# Nanobody mutations against a CBS domain-containing protein

The target is a CBS domain-containing protein.

Target sequence: MTQYPSRTQQAGSTDGIGLTARDAMHAPGPQVDDHMTVDVALSVLIGARVPHLLLRDEDGRCAGLVTRAQLAAHRGGSWYIDRTRLRDIPLDRGPFTSSGAALDEAEAAMRDRTLDVSPVIDEHGYALGILALTS

Starting nanobody: QWQLVESGGGLVQAGGSLRLSCTASGFPTLPNFLGWYRQTAGNEREWVALINIGGIEGYADSVKGRFTISRDNAKNTVYLQMNSLKPEDTAVYYCTALGQDPETGFLHQYWGQGTPVTVSS

Co-folded model of the target and the binder:
Amino acid sequence: MTQYPSRTQQAGSTDGIGLTARDAMHAPGPQVDDHMTVDVALSVLIGARVPHLLLRDEDGRCAGLVTRAQLAAHRGGSWYIDRTRLRDIPLDRGPFTSSGAALDEAEAAMRDRTLDVSPVIDEHGYALGILALTS
Amino acid sequence: QWQLVESGGGLVQAGGSLRLSCTASGFPTLPNFLGWYRQTAGNEREWVALINIGGIEGYADSVKGRFTISRDNAKNTVYLQMNSLKPEDTAVYYCTALGQDPETGFLHQYWGQGTPVTVSS
Repeated sequence: MTQYPSRTQQAGSTDGIGLTARDAMHAPGPQVDDHMTVDVALSVLIGARVPHLLLRDEDGRCAGLVTRAQLAAHRGGSWYIDRTRLRDIPLDRGPFTSSGAALDEAEAAMRDRTLDVSPVIDEHGYALGILALTS
Repeated sequence: QWQLVESGGGLVQAGGSLRLSCTASGFPTLPNFLGWYRQTAGNEREWVALINIGGIEGYADSVKGRFTISRDNAKNTVYLQMNSLKPEDTAVYYCTALGQDPETGFLHQYWGQGTPVTVSS
């Protein structure tokens, strides 16, 4: 027999608790309506000194996430108009990370989609936090 | 019960100036942001300017260089100095406040009643 303990040690069965996205998520930060315009949202990001905003739809459910860089890029485009709303720009719209998802699964899914950050949502679609991939 | 009370609207000739003010009261904490929108008949409200509690300002492109937002946190009052006014600035100007719910993180937006501004040629 090797130095391993007996077969009574299983991942998640006795002592081991697999981490979930909820366990590793960060606080959600500011959440805004997706009707907010790009230029107002950029002013909010700068004024609140945050790297991103969570978006909510008219039902209060998570509608995505925007970063300062994404907003600056869209605002600077040649087709941009002053009244462009957050709901009208191309952003990742999901699926978002379920709070109960296994952390390694959630991080793998983010890597597959080339996402540095994902909203973490409950079973009703409300944002609970943000999962960020470590560098 | 919260209130946002605007004042300073009126009639002014093109090239003139007006100063709007808005006093926020009844909020449990100072709003994170105070600001101004405006609305012409048949259109949606349009953002004008926003200022955070620390004094960081943001402006719509159409008013940059002509309008200046400021706030006095001791009086919980926001001001909009409007210079070089144009007929296109004619609108009802609404004070707004953005307050973050500490439990959920939601930025709730609150509105005043509006103050009319007319810029004649």

All structures and binding outcomes here are computational predictions, and none has been measured.

## L98→Y

The nanobody's L98 (numbered sequentially along the chain) sits in CDR3 and only grazes V44 on a target helix. Mutating it to tyrosine is predicted to be helpful, so this design replaces the start as the baseline, the best design so far and the one each new mutation is made on.

Y98 packs against the target's M36. The longer side chain probably reaches a surface that leucine misses, and methionine is a good partner for an aromatic ring.

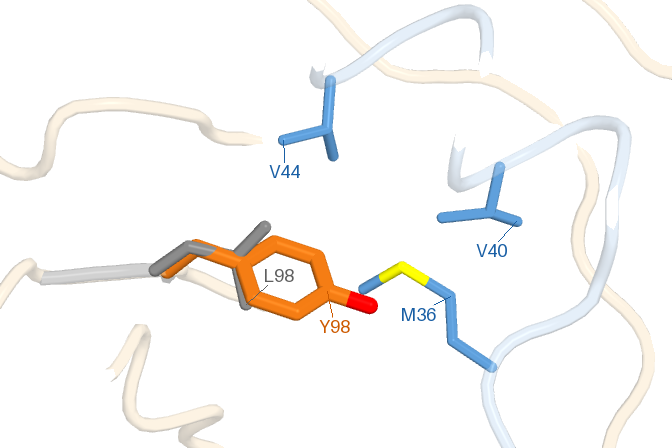
L98→Y, with the old side chain in gray, the new one in orange and target residues M36, V40 and V44 in blue. Each close-up shows one of several predicted models, with close polar atoms joined by dashes; the text goes by what most predictions agree on, which may be fewer bonds.

## Y98→W

This design swaps the same tyrosine, which rests against target M36, for tryptophan. The mutation is predicted to be very harmful, and Y98 stays.

The variant cannot be placed on the target with confidence. Since tyrosine beats both leucine and tryptophan, the site may have room for one ring but not for two fused ones.

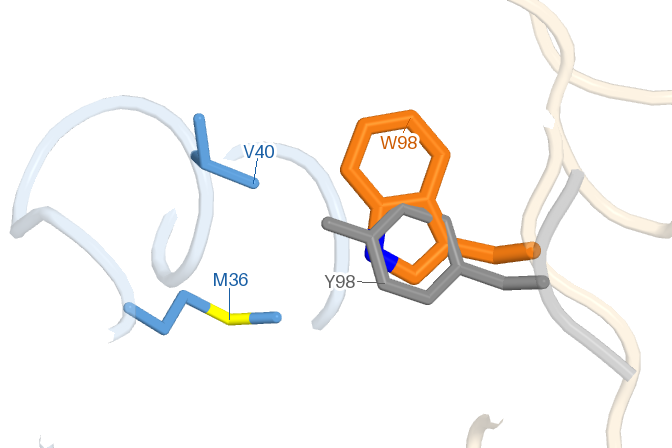
Y98→W beside target residues M36 and V40.

## I56→Q

In CDR2, I56 lies against the target's G47. Glutamine here is predicted to do considerable harm, so the baseline keeps isoleucine.

Q56 makes only glancing contact with target I46 and G47. Glycine leaves a shallow spot on a helix, and a flexible polar side chain probably covers it less well than isoleucine does.

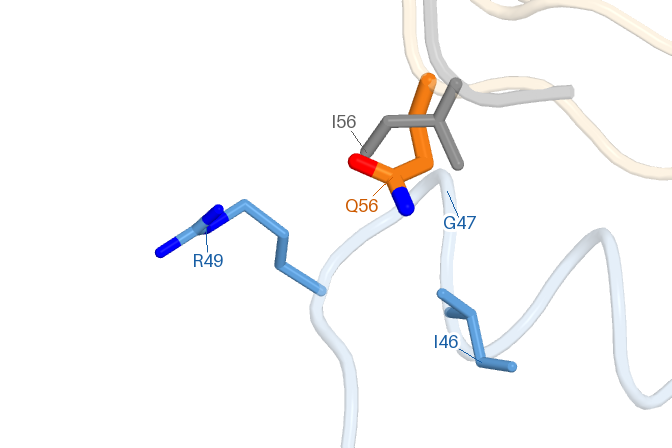
I56→Q with target residues I46, G47 and R49.

## F106→L

The ring of F106, in CDR3, spreads over the target's strand residues Q31, V32, D33 and R56. Replacing it with leucine is predicted to be strongly harmful, and the mutation is dropped.

No reliable binding pose emerges. Leucine is still hydrophobic, which suggests that this patch needs the broad, flat face of a ring.

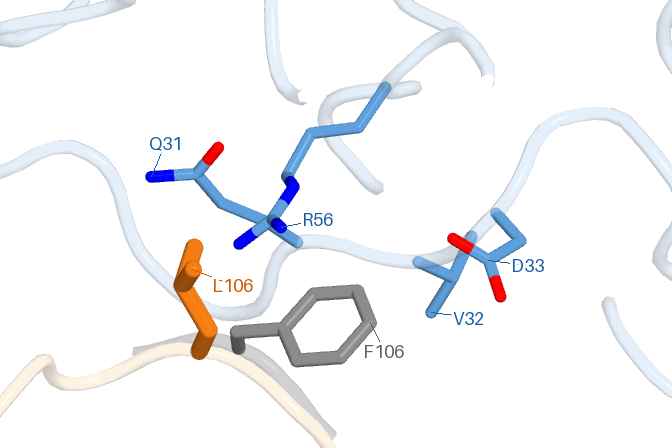
F106→L overlaid on the baseline pose, with target residues Q31, V32, D33 and R56.

## G58→Y

Here tyrosine replaces G58, a CDR2 residue that just brushes target S43. The predicted effect is very harmful, so glycine remains.

The modelled complex is too uncertain to supply new contacts. There may be no room for a ring so near the target helix, or CDR2 may need glycine's backbone freedom.

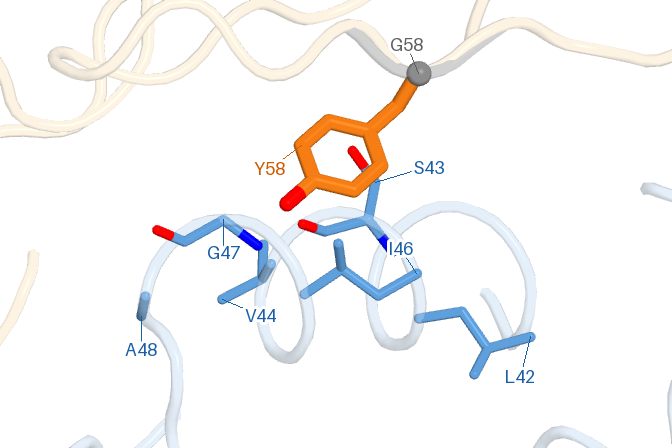
G58→Y superimposed on the baseline pose, near target residues including S43, V44, I46 and G47.

## F33→M

CDR1's F33 covers V44, G47 and A48 on the target helix. Changing it to methionine is predicted to be highly harmful, and the baseline is unchanged.

This design finds no convincing position on the target. Those small helix residues offer a fairly flat surface, which a rigid ring likely fits better than a flexible chain.

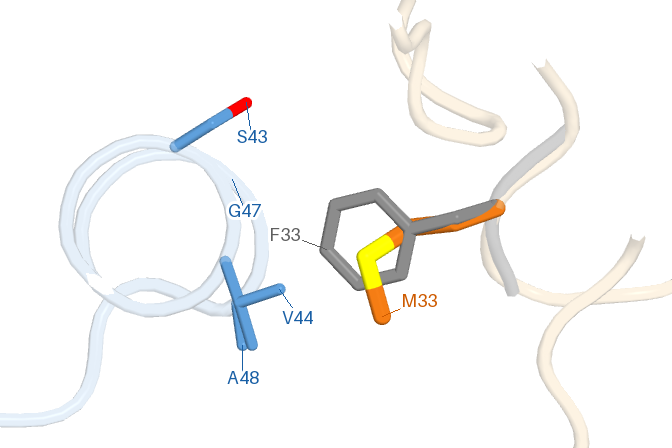
F33→M laid onto the baseline pose, with target residues S43, V44, G47 and A48.

## F33→Q

Glutamine now takes the place of F33 over target V44, G47 and A48. It too is predicted to be very harmful, so phenylalanine is retained.

Without a trustworthy pose, the reason is an inference: the mutation removes the ring and sets a polar amide against a mostly nonpolar patch.

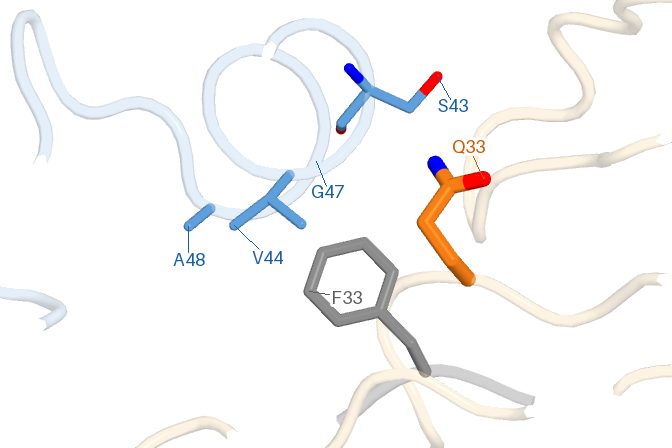
F33→Q facing target residues S43, V44, G47 and A48.

## L107→N

L107 in CDR3 packs against target V32, and its backbone hydrogen-bonds to that of target Q31. For asparagine at this position, the prediction is severe harm, and L107 stays.

The new contacts cannot be assigned reliably. Asparagine could in principle make the same backbone bond, so lost hydrophobic packing is the likelier cause.

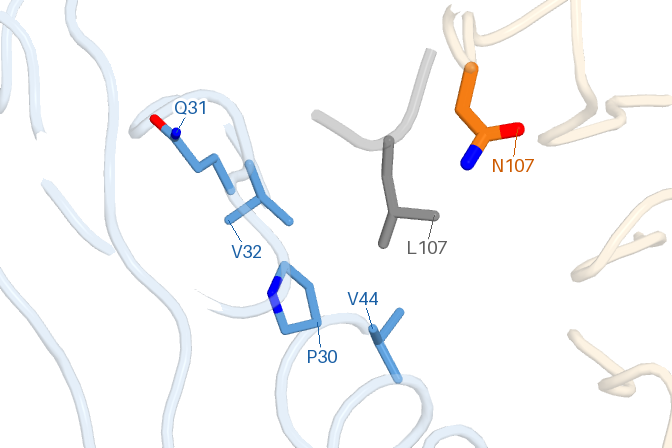
L107→N overlaid on the baseline pose, with target residues P30, Q31, V32 and V44.

## L50→G

This design trims CDR2's L50, which lightly touches target S43 and V44, down to glycine. Removing the side chain is predicted to be very harmful, so the mutation is not kept.

No dependable complex results, and leucine's slight contacts do not explain so large an effect. It may support neighbouring nanobody side chains, or glycine may loosen the local backbone.

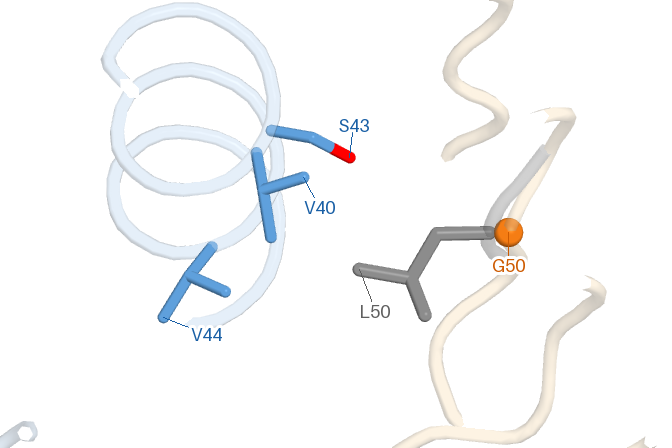
L50→G placed on the baseline pose, with target residues V40, S43 and V44.

## I56→L

I56, the CDR2 contact with target G47, becomes its isomer leucine. The swap is predicted to be strongly harmful, and isoleucine carries forward.

How this variant would sit on the target is unclear. Both leucine and glutamine lack isoleucine's branch next to the backbone, so shape appears to matter here beyond hydrophobicity.

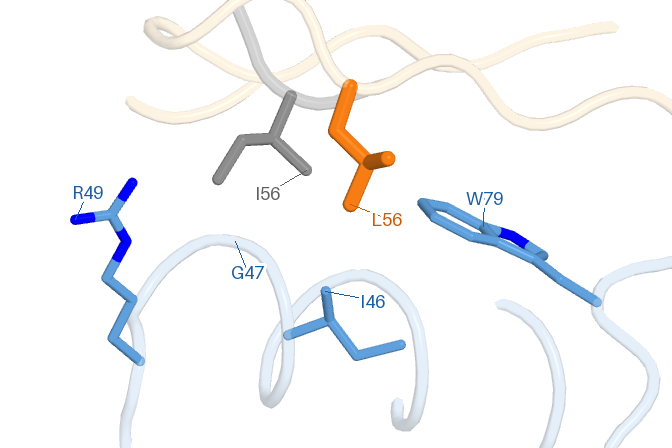
I56→L among target residues I46, G47, R49 and W79.

## N52→T

N52 in CDR2 rests on target G47 and hydrogen-bonds to its backbone. Threonine in its place is predicted to cause major harm, leaving the baseline as it is.

The prediction does not settle on a binding mode. Threonine may be too short for the hydrogen bond, but that need not be the cause: its branching methyl group could crowd a close approach to the helix.

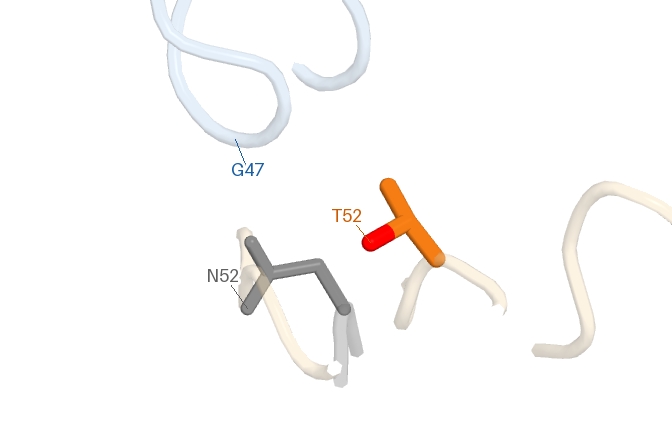
N52→T next to target residue G47.

## G105→Y

G105 in CDR3 forms a backbone-to-backbone hydrogen bond with target Q31. Mutating it to tyrosine is predicted to be very helpful, and this design, carrying Y98 and Y105, becomes the baseline.

Y105 keeps the backbone bond and adds packing against the target's loop residues P28 and G29. Aromatic rings sit well on proline and on the exposed backbone of glycine, so the gain probably comes from covering more surface while preserving the existing pairing.

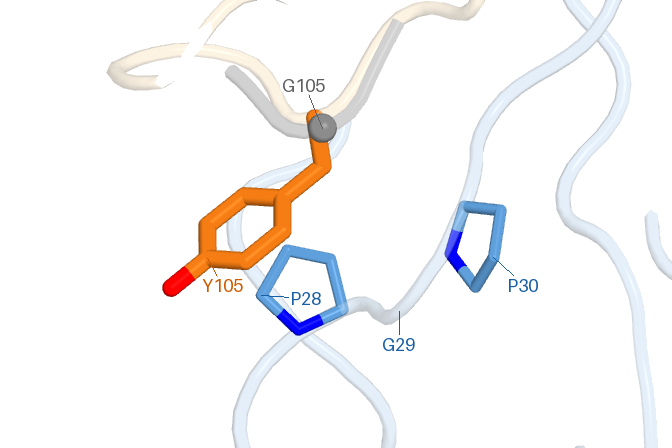
G105→Y alongside target residues P28, G29 and P30.

## L107→H

Histidine replaces L107, which still contacts target V32 and pairs with the backbone of target Q31. This is predicted to be highly harmful, so leucine is kept.

There is no credible pose to inspect. Histidine and asparagine are both more polar than leucine, and their shared outcome suggests that this site needs a nonpolar side chain.

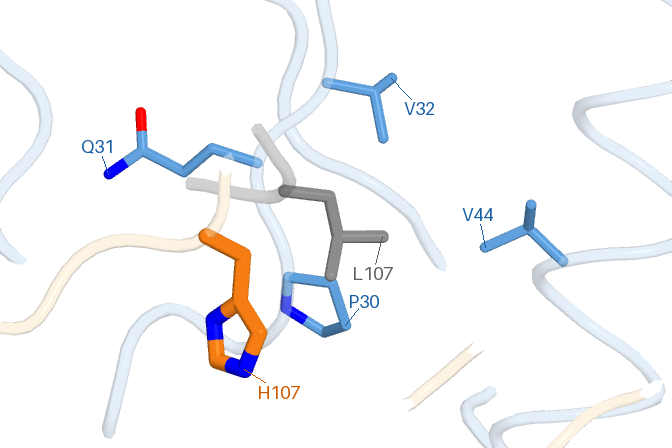
L107→H superimposed on the baseline pose, with target residues P30, Q31, V32 and V44.

## F33→V

This design puts valine where F33 spans target V44, G47 and A48. A large harmful effect is predicted, and F33 remains.

The variant's placement is uncertain, but valine is probably too short to cover the patch. With methionine and glutamine also faring poorly, the common factor appears to be loss of the aromatic face.

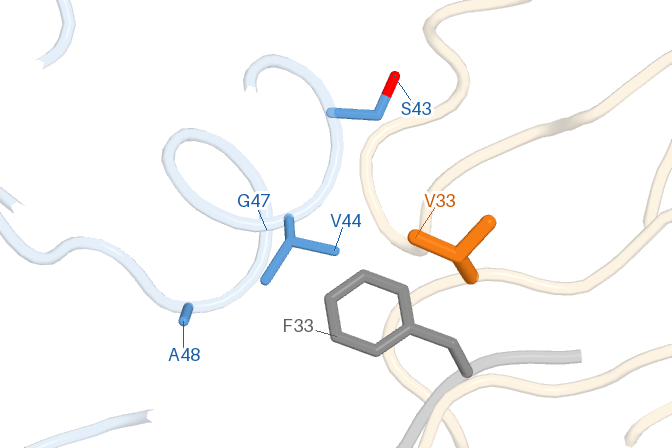
F33→V opposite target residues S43, V44, G47 and A48.

## L50→H

L50, in marginal contact with target S43 and V44, is mutated to histidine. The change is predicted to be very harmful and is set aside.

Once more the bound arrangement is unresolved, and the contacts offer little explanation. Taken with the glycine design, the result hints that leucine fills a nonpolar space that tolerates neither a gap nor a polar ring.

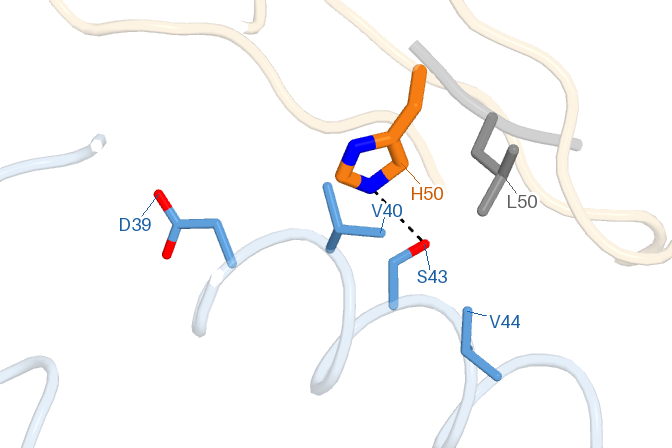
L50→H near target residues D39, V40, S43 and V44.

## N52→S

Serine replaces N52, which packs against target G47 and hydrogen-bonds to its backbone. The mutation is predicted to be helpful, so S52 joins Y98 and Y105 in the baseline.

S52 still lies against G47 but lacks the hydrogen bond, while the nanobody's I56 gains contact with target I46. The bond therefore seems dispensable. A small, unbranched residue may let CDR2 settle closer to the helix, where threonine's extra methyl would get in the way.

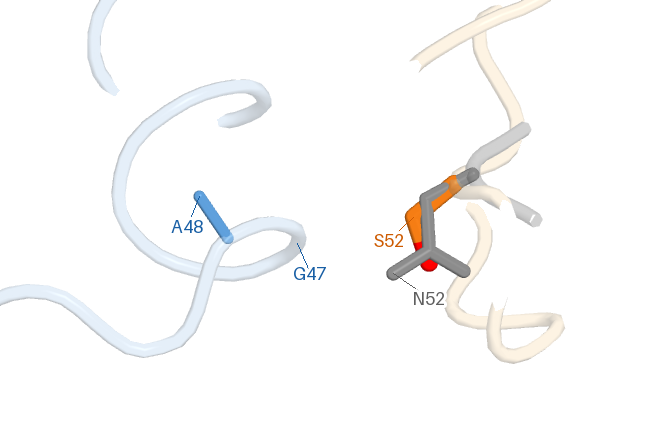
N52→S with target residues G47 and A48.

## What this target wants from a binder

The best design overall combines L98→Y, G105→Y and N52→S. It is predicted to bind much better than the start, and its interface is modelled with confidence.

Final nanobody: QWQLVESGGGLVQAGGSLRLSCTASGFPTLPNFLGWYRQTAGNEREWVALISIGGIEGYADSVKGRFTISRDNAKNTVYLQMNSLKPEDTAVYYCTAYGQDPETYFLHQYWGQGTPVTVSS

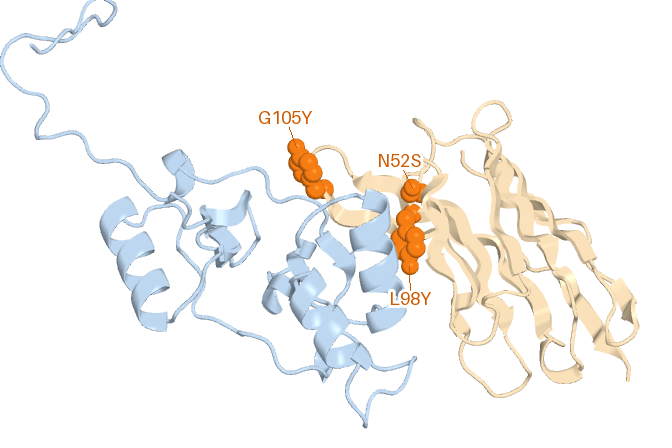
The whole final complex, with the target in pale blue, the nanobody in pale orange and the side chains that differ from the start as orange spheres.

Along the target helix from D39 to A48, the predictions favor closely fitted, largely nonpolar packing. The nanobody's F33 covers V44, G47 and A48, while its framework W47 lies against D39, V40 and S43. In CDR2, the favored residues are a small serine at 52, isoleucine at 56, leucine at 50 and glycine at 58.

From target P28 to M36, the predictions favor backbone pairing surrounded by rings. The nanobody's T104, Y105 and L107 hydrogen-bond through their backbones to target Q31. Its Y105 covers P28 and G29, F106 spans Q31 to D33 and R56, Y98 reaches M36, and nonpolar L107 sits on P30 and V32.

Framework E44 and E46 form modelled salt bridges with target R85 and R83, respectively, whereas the nanobody's D61 and K64 lie near like charges on target D82 and R75. No design tests these positions or W47, so their importance is unknown.

The predictions argue against removing the rings at nanobody positions 33 and 106, putting polar residues at 50, 56 or 107, and adding the bulk of Y58 or W98. They also disfavor stripping the side chain from L50, despite its light contact, and making the seemingly mild swaps I56→L and N52→T, where exact shape appears to count.